# Side-chain replacements in a nanobody directed at a bacterial transcriptional regulator

Target, a bacterial transcriptional regulator with C-terminal CBS domains (possibly a single domain of it): MKITLPALKIALSTNIKRLRKEQGISQEKLALKADIDRSYMSEVERCLANPSIEALLKIGNALEVTPCELLQLGKKRS

Starting nanobody: QVQLQESGGGLVQPGGSLRLSCAASGSIFEILIMGWYRQDPGKGRELVALIYLNGTLEYAGSVKGRFTISRDNAKNTVYLEMSSLKPEDTAVYYCNAAADLDEFTTEYFWGQGTQVTVSS

Folding the sequences together gives this model.
Amino acid sequence: MKITLPALKIALSTNIKRLRKEQGISQEKLALKADIDRSYMSEVERCLANPSIEALLKIGNALEVTPCELLQLGKKRS
Amino acid sequence: QVQLQESGGGLVQPGGSLRLSCAASGSIFEILIMGWYRQDPGKGRELVALIYLNGTLEYAGSVKGRFTISRDNAKNTVYLEMSSLKPEDTAVYYCNAAADLDEFTTEYFWGQGTQVTVSS
């Protein structure tokens, strides 16, 4: 099965939102902690951005996960 | 819960046209991506076309120039205009949406599928 860019963007968005919820932080607080522009963080979570490896690292460090974990595809919904 | 309802499938001759529609209903904060996938028996689902929240489009190479995707955000509806249909386009077409249900929750939804058959 090929992984598509949209599927990867959705996975990233989903994982960021899940991790933010688990840690009790807002999108704005995550952006501040990661040193990423607030509107860019919004674009990432809305699947409108194609973040660089550096952006993934910053977000991952702020959430205490690796970029690999951020990009991990979710389980299928049944 | 979000529900997707497809319509517009059917039987057409090669070279014909069809328009598929898919309406999303339910408690939705924001729909991020809508689109269409298709599936032959015994195979996985293939991307046909997607439309993003900002209007950005993606098409499979095999349908470029023949299919057009559009969305009506006021109706939470996506359309697939299919022209110059070929027997190879025969498949079950599934509507798909990625939607935010609240600030923290993004869910992936599928329709039940609509059959498109292109045959002489």

Residues are numbered sequentially along each chain, not by an antibody scheme. All structures and binding effects come from computation, not measurement.

The site combines a hydrophobic patch, formed by target P6 and I10 in helix and C47 and L48 in a loop, with the basic target residues K17, R20, K21 and R46. The nanobody's CDR1 meets R46, C47 and I10, CDR2 covers P6 and L48, and CDR3 runs from I10 to K21. Each variant is compared with the working design, the best one so far, which is initially the starting nanobody.

## Loop contacts with K17, R46, L48 and P6

With E58T and D100N installed, the nanobody is predicted to be an inferior binder. E58 in CDR2 rests on target P6, and D100 in CDR3 forms a salt bridge with target K17, but the variant cannot be placed reliably. Neutralizing the lysine's partner is a plausible cause, although the replacements are not separated.

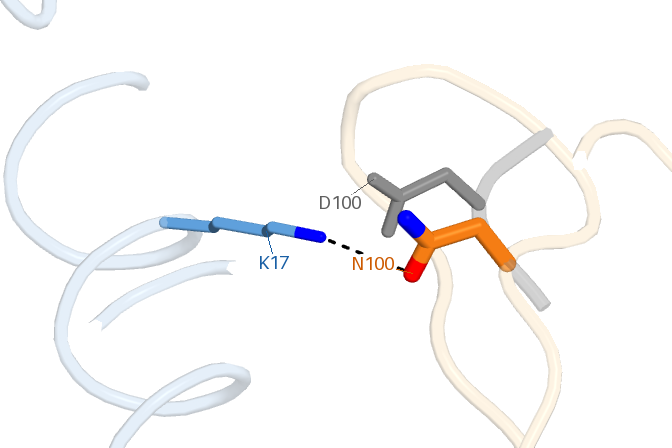
D100N beside target K17, with the old side chain in gray, the new one in orange and the target in blue. Here and below, any dashes link polar atoms that lie close in one sampled model; the text counts only contacts that most of the models share.

Together, E30Y, L32D and A98M greatly weaken the modelled interaction. In the working design, E30 pairs with target R46, L32 lies against that arginine and A98 contacts target I10. No dependable pose remains, perhaps because a charge replaces a packing leucine or methionine crowds the alanine's space.

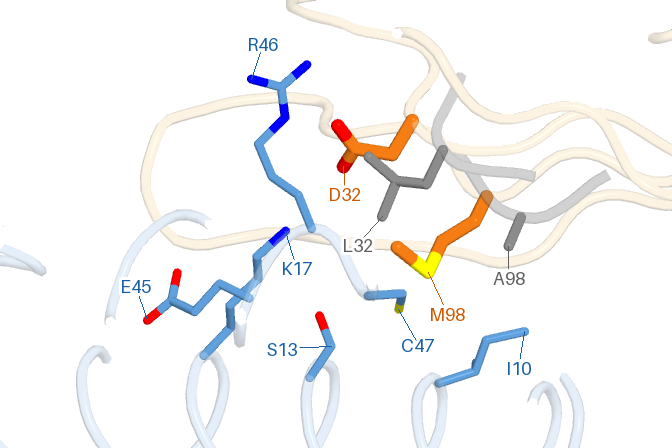
L32D and A98M with target I10, S13, K17, E45, R46 and C47.

L53M and N54M in CDR2 make predicted binding far worse. L53 only grazes target R46 and L48, while N54 sits against L48. These modest contacts do not explain why the variant's placement becomes uncertain.

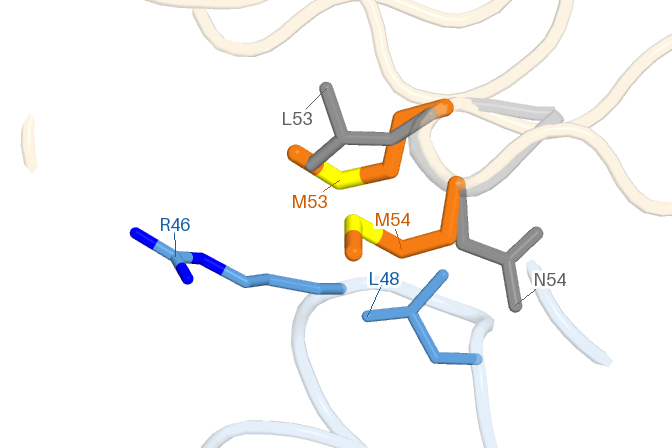
L53M and N54M near target R46 and L48.

Should the binder carry E58D, its affinity is expected to hold roughly steady. The shorter aspartate keeps the charge but hardly reaches target P6, suggesting that this contact contributes little. None of these variants displaces the starting design.

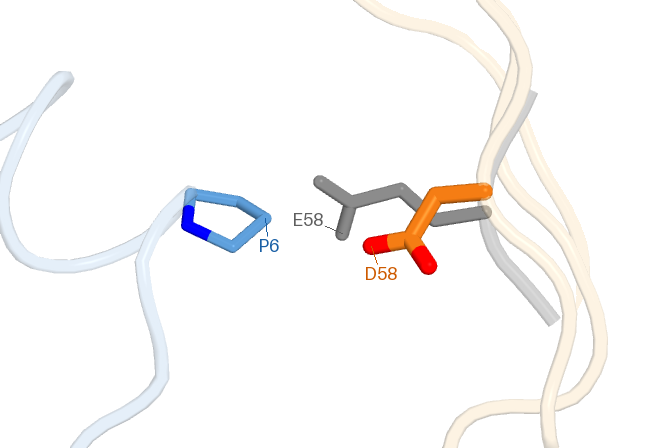
E58D next to target P6.

## The P6 patch and the helix bearing R20 and K21

The F29R, L50M and F104Y variant looks like an improvement in the prediction and becomes the working design. Position 29 in CDR1 has no consistent target contact before or after. M50 takes over the packing on target P6, and Y104 in CDR3 keeps an aromatic ring against target R20 and K21.

Elsewhere, binder I33 gains contact with P6, and the framework engages target T4 through a hydrogen bond from Y37 and packing by L47. This broader footprint may account for the gain, which cannot be assigned to one replacement.

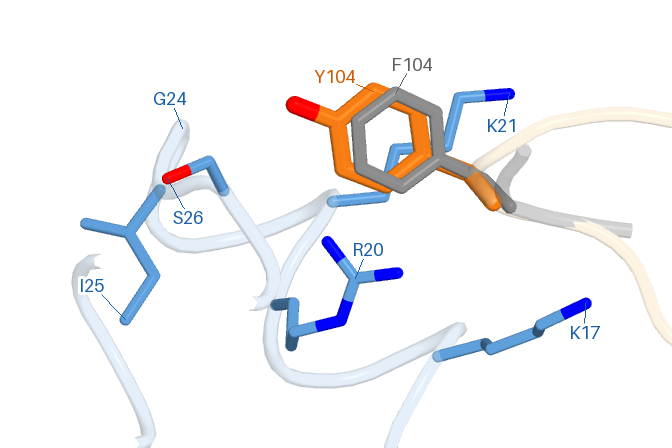
F104Y with target K17, R20, K21, G24, I25 and S26.

With Y52F, Y104M and T106V installed, the model gives a far inferior binder with no reliable pose. Y52 packs against target P6 and K9, and Y104 against R20 and K21. T106 rests on target S13 and hydrogen-bonds to S13 and K17, with a backbone hydrogen bond to T14. Valine resembles threonine in shape but lacks its hydroxyl, a possible cause alongside the loss of the ring at 104.

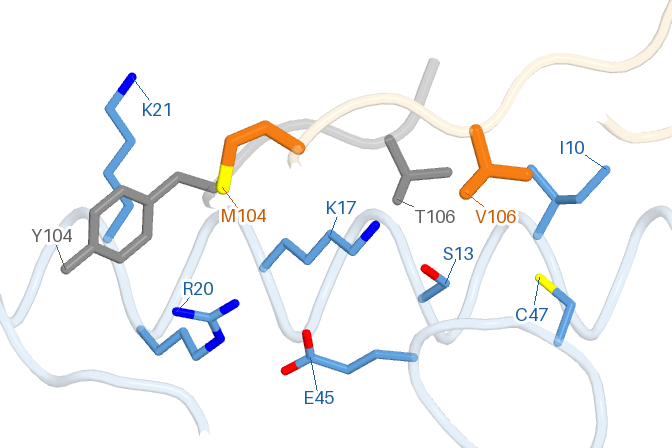
Y104M and T106V with target I10, S13, K17, R20, K21, E45 and C47.

## Around R46, L48 and I10

E30A and L53I together strengthen the computed interaction, and both are carried forward. A30 gives up the salt bridge to target R46, which therefore appears dispensable. I53 packs on target L48 as the leucine now does, and binder Y52 joins it there. Binder L47 leaves target T4, and binder R29 approaches the like-charged target K17. Better packing around L48 may outweigh these costs.

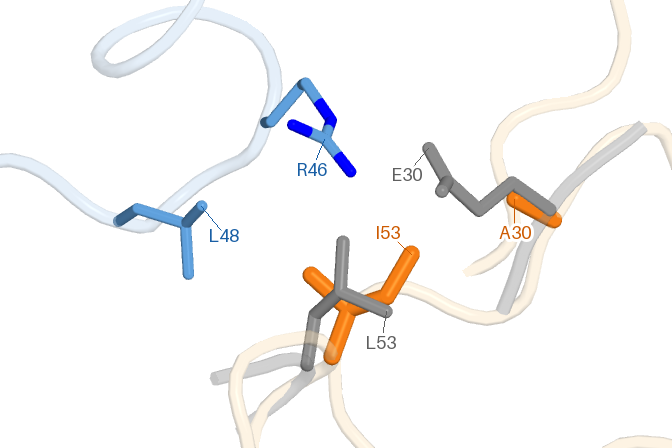
L53I and E30A near target R46 and L48.

A98G and Y108F in CDR3 make the nanobody bind better in the model and enter the working design. Glycine nearly loses the alanine's contact with target I10, while F108 packs on I10 as the tyrosine does. Removing a methyl and a hydroxyl adds no contact, so the source of the gain is unclear.

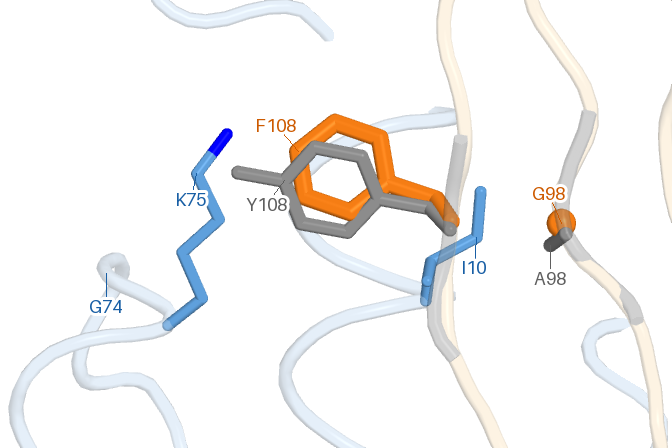
Y108F and A98G with target I10, G74 and K75.

Should the binder carry F108E, its predicted affinity rises, and this replacement is kept. Glutamate still packs on target I10, presumably through its methylene groups, so a ring is not required. An acid may suit this lysine-rich target, but no new salt bridge appears to confirm that.

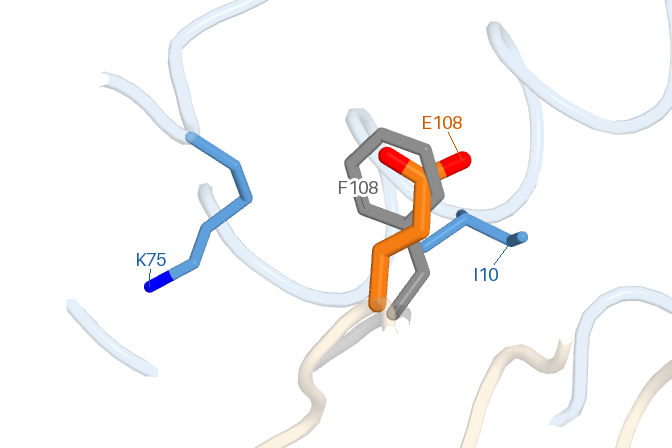
F108E with target I10 and K75.

The L32V variant looks like a step backward in the calculation and is set aside. Both side chains contact target R46 and C47, and binder R45 gains contact with target M1. The shorter, β-branched valine may fill the space less well, although its partners are unchanged.

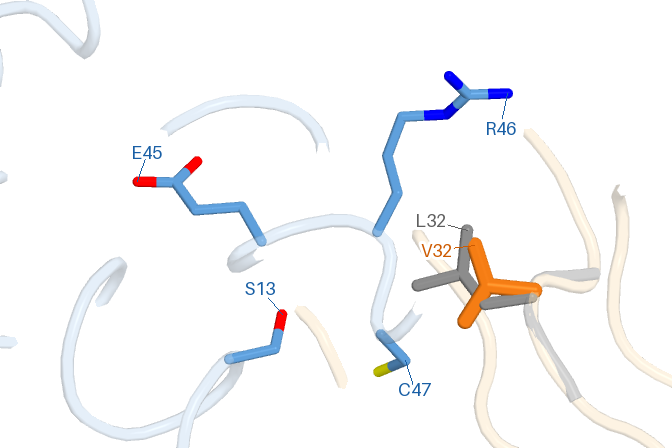
L32V with target S13, E45, R46 and C47.

## Packing across the three loops

With I33L and Y104W installed, the nanobody is predicted to be an equivalent binder, so the working design stands. L33 preserves the packing on target P6, I10 and C47. W104 still covers target R20 and K21 but trades the tyrosine's hydrogen bond to the target I25 backbone for packing on that residue. Both positions seem to tolerate similar side chains, unless opposing effects cancel.

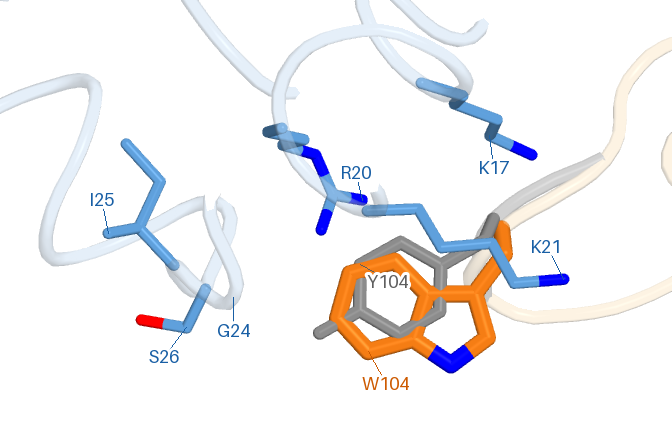
Y104W with target K17, R20, K21, G24, I25 and S26.

N54D and E108Y weaken the modelled interaction and are not adopted. D54 stays on target L48, while Y108 keeps target I10 and also reaches A7. The loss agrees with the earlier preference for glutamate over a ring at 108, though placing a charge against L48 could also contribute.

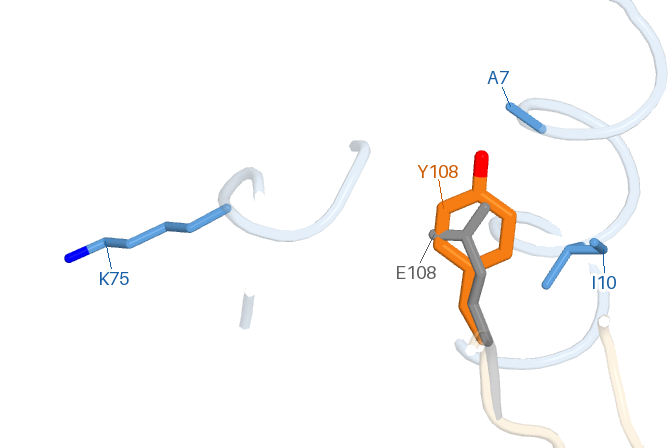
E108Y with target A7, I10 and K75.

Reverting with M50L makes little difference to predicted binding, and methionine is retained. Either residue packs on target P6, although binder E58 loses its contact there in the variant. This suggests that L50M contributes little to the earlier three-replacement gain.

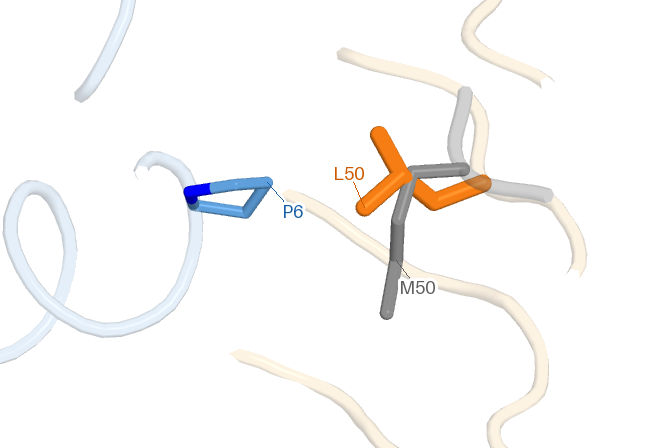
M50L next to target P6.

Should the binder carry N54I and T106P, its expected affinity falls sharply, and its position on the target is no longer well defined. N54 normally lies on target L48, and T106 hydrogen-bonds to target S13, T14 and K17. Proline has neither a hydroxyl nor a backbone NH and constrains the loop, so it could disrupt this network, but N54I may share responsibility.

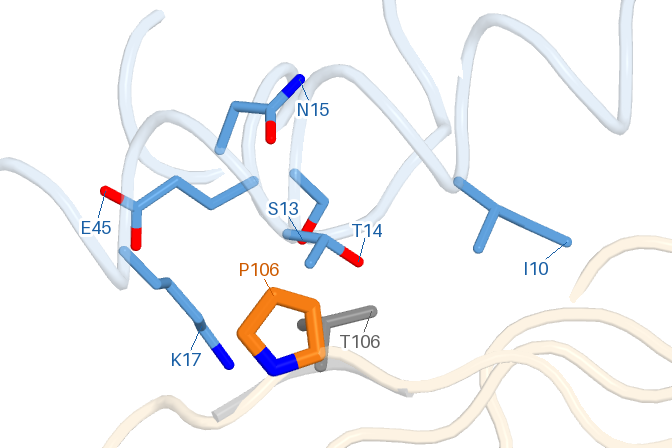
T106P, with the variant laid onto the earlier design's pose, near target I10, S13, T14, N15, K17 and E45.

The I33W, N54F and E58Y variant looks like a large step backward in the model, again without a trustworthy pose. Aromatic rings replace smaller side chains at target P6, I10 and C47 (position 33), L48 (54) and P6 (58). The hydrophobic patch may have no room for so much added bulk.

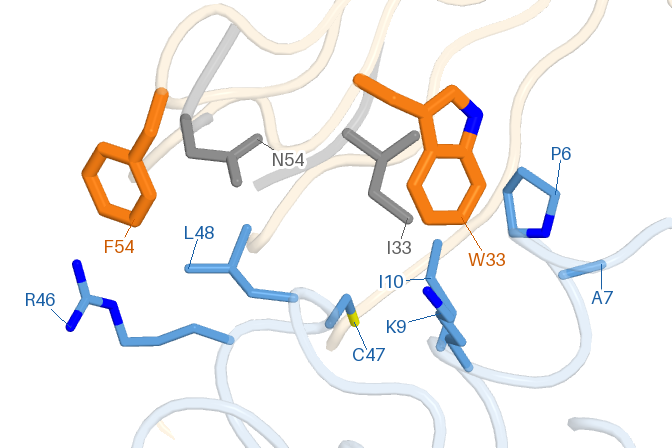
I33W and N54F with target P6, A7, K9, I10, R46, C47 and L48.

## Acidic CDR3 residues and the CDR2 edge

With D100M and D102N installed, the nanobody is computed to be a far inferior binder. The D100 salt bridge and the backbone hydrogen bond between D102 and target K17 give way to marginal contact. Binder Y104 loses its hydrogen bond to target I25, and binder R29 no longer lies near K17. As with the D100N variant, removing negative charge beside this lysine probably matters.

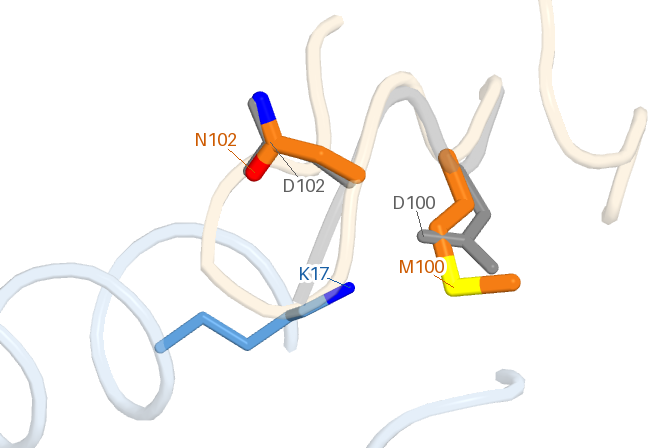
D102N and D100M near target K17.

Y52N and E103D together greatly weaken the predicted interaction. Y52 now only brushes target P6, K9, C47 and L48, whereas N52 packs on L48. E103 makes a salt bridge and a backbone hydrogen bond with target R20, and D103 exchanges these for a backbone hydrogen bond with K21. The hydrogen bond from binder Y104 to target I25 also disappears.

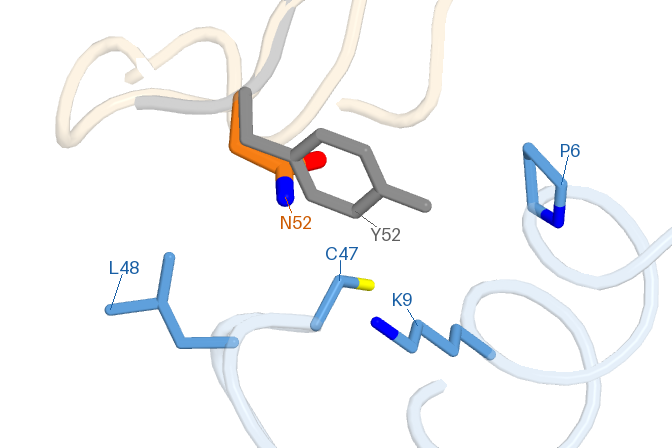
Y52N with target P6, K9, C47 and L48.

E103D alone makes modelled binding worse, and the working design is unchanged. Aspartate again leaves target R20 for a backbone hydrogen bond with K21. Binder D102 loses its hydrogen bond to target K17, Y104 comes off R20, and R29 moves away from K17. With the charge conserved, glutamate's extra reach appears to hold the loop in place. The larger loss in the preceding variant suggests that Y52N carries its own cost.

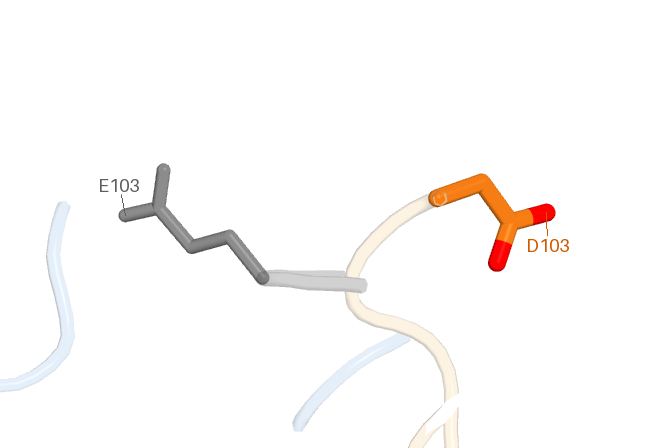
E103D, with the old binder laid onto the new pose and no target residue close enough to be drawn.

## The complex and its requirements

The best design carries F29R, E30A, L50M, L53I, A98G, F104Y and Y108E. It is predicted to bind far better than the starting nanobody, with a confidently modelled interface.

Final nanobody: QVQLQESGGGLVQPGGSLRLSCAASGSIRAILIMGWYRQDPGKGRELVAMIYINGTLEYAGSVKGRFTISRDNAKNTVYLEMSSLKPEDTAVYYCNAGADLDEYTTEEFWGQGTQVTVSS

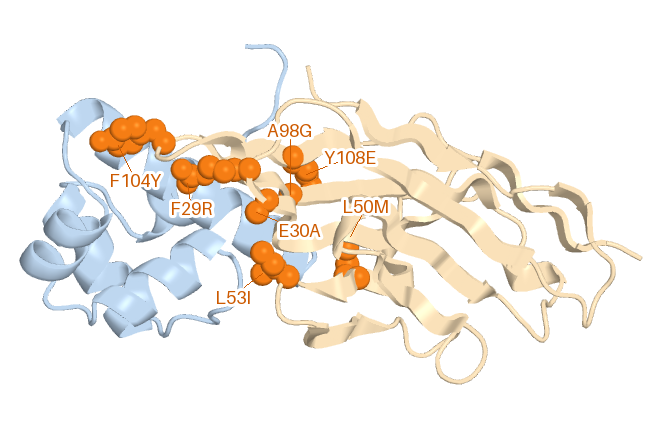
The final complex, with the target in pale blue, the binder in pale orange and side chains that differ from the start as orange spheres.

Along the target's basic helix, the predictions favor an acidic, hydrogen-bonding CDR3: D100 and D102 at K17, a full-length E103 at R20, and T106 at S13, T14 and K17. Position 104 suits an aromatic ring against target R20 and K21. Beside target I10, glutamate is preferred to phenylalanine at 108, and a small residue fits at 98.

On the hydrophobic patch, they favor medium-sized aliphatic side chains: leucine at 32, isoleucine or leucine at 33, methionine or leucine at 50, and isoleucine at 53. Framework Y37 and L47 extend the interface over target T4 and P6. Binder Y52 and N54 are best retained, although neither is replaced in isolation. The salt bridge to target R46 and the contact between position 58 and P6 appear optional.

The predictions disfavor shortening L32 or E103. On the evidence of combined replacements, they also argue against neutralizing the acids at target K17, removing the T106 hydroxyl and crowding the hydrophobic patch with large side chains.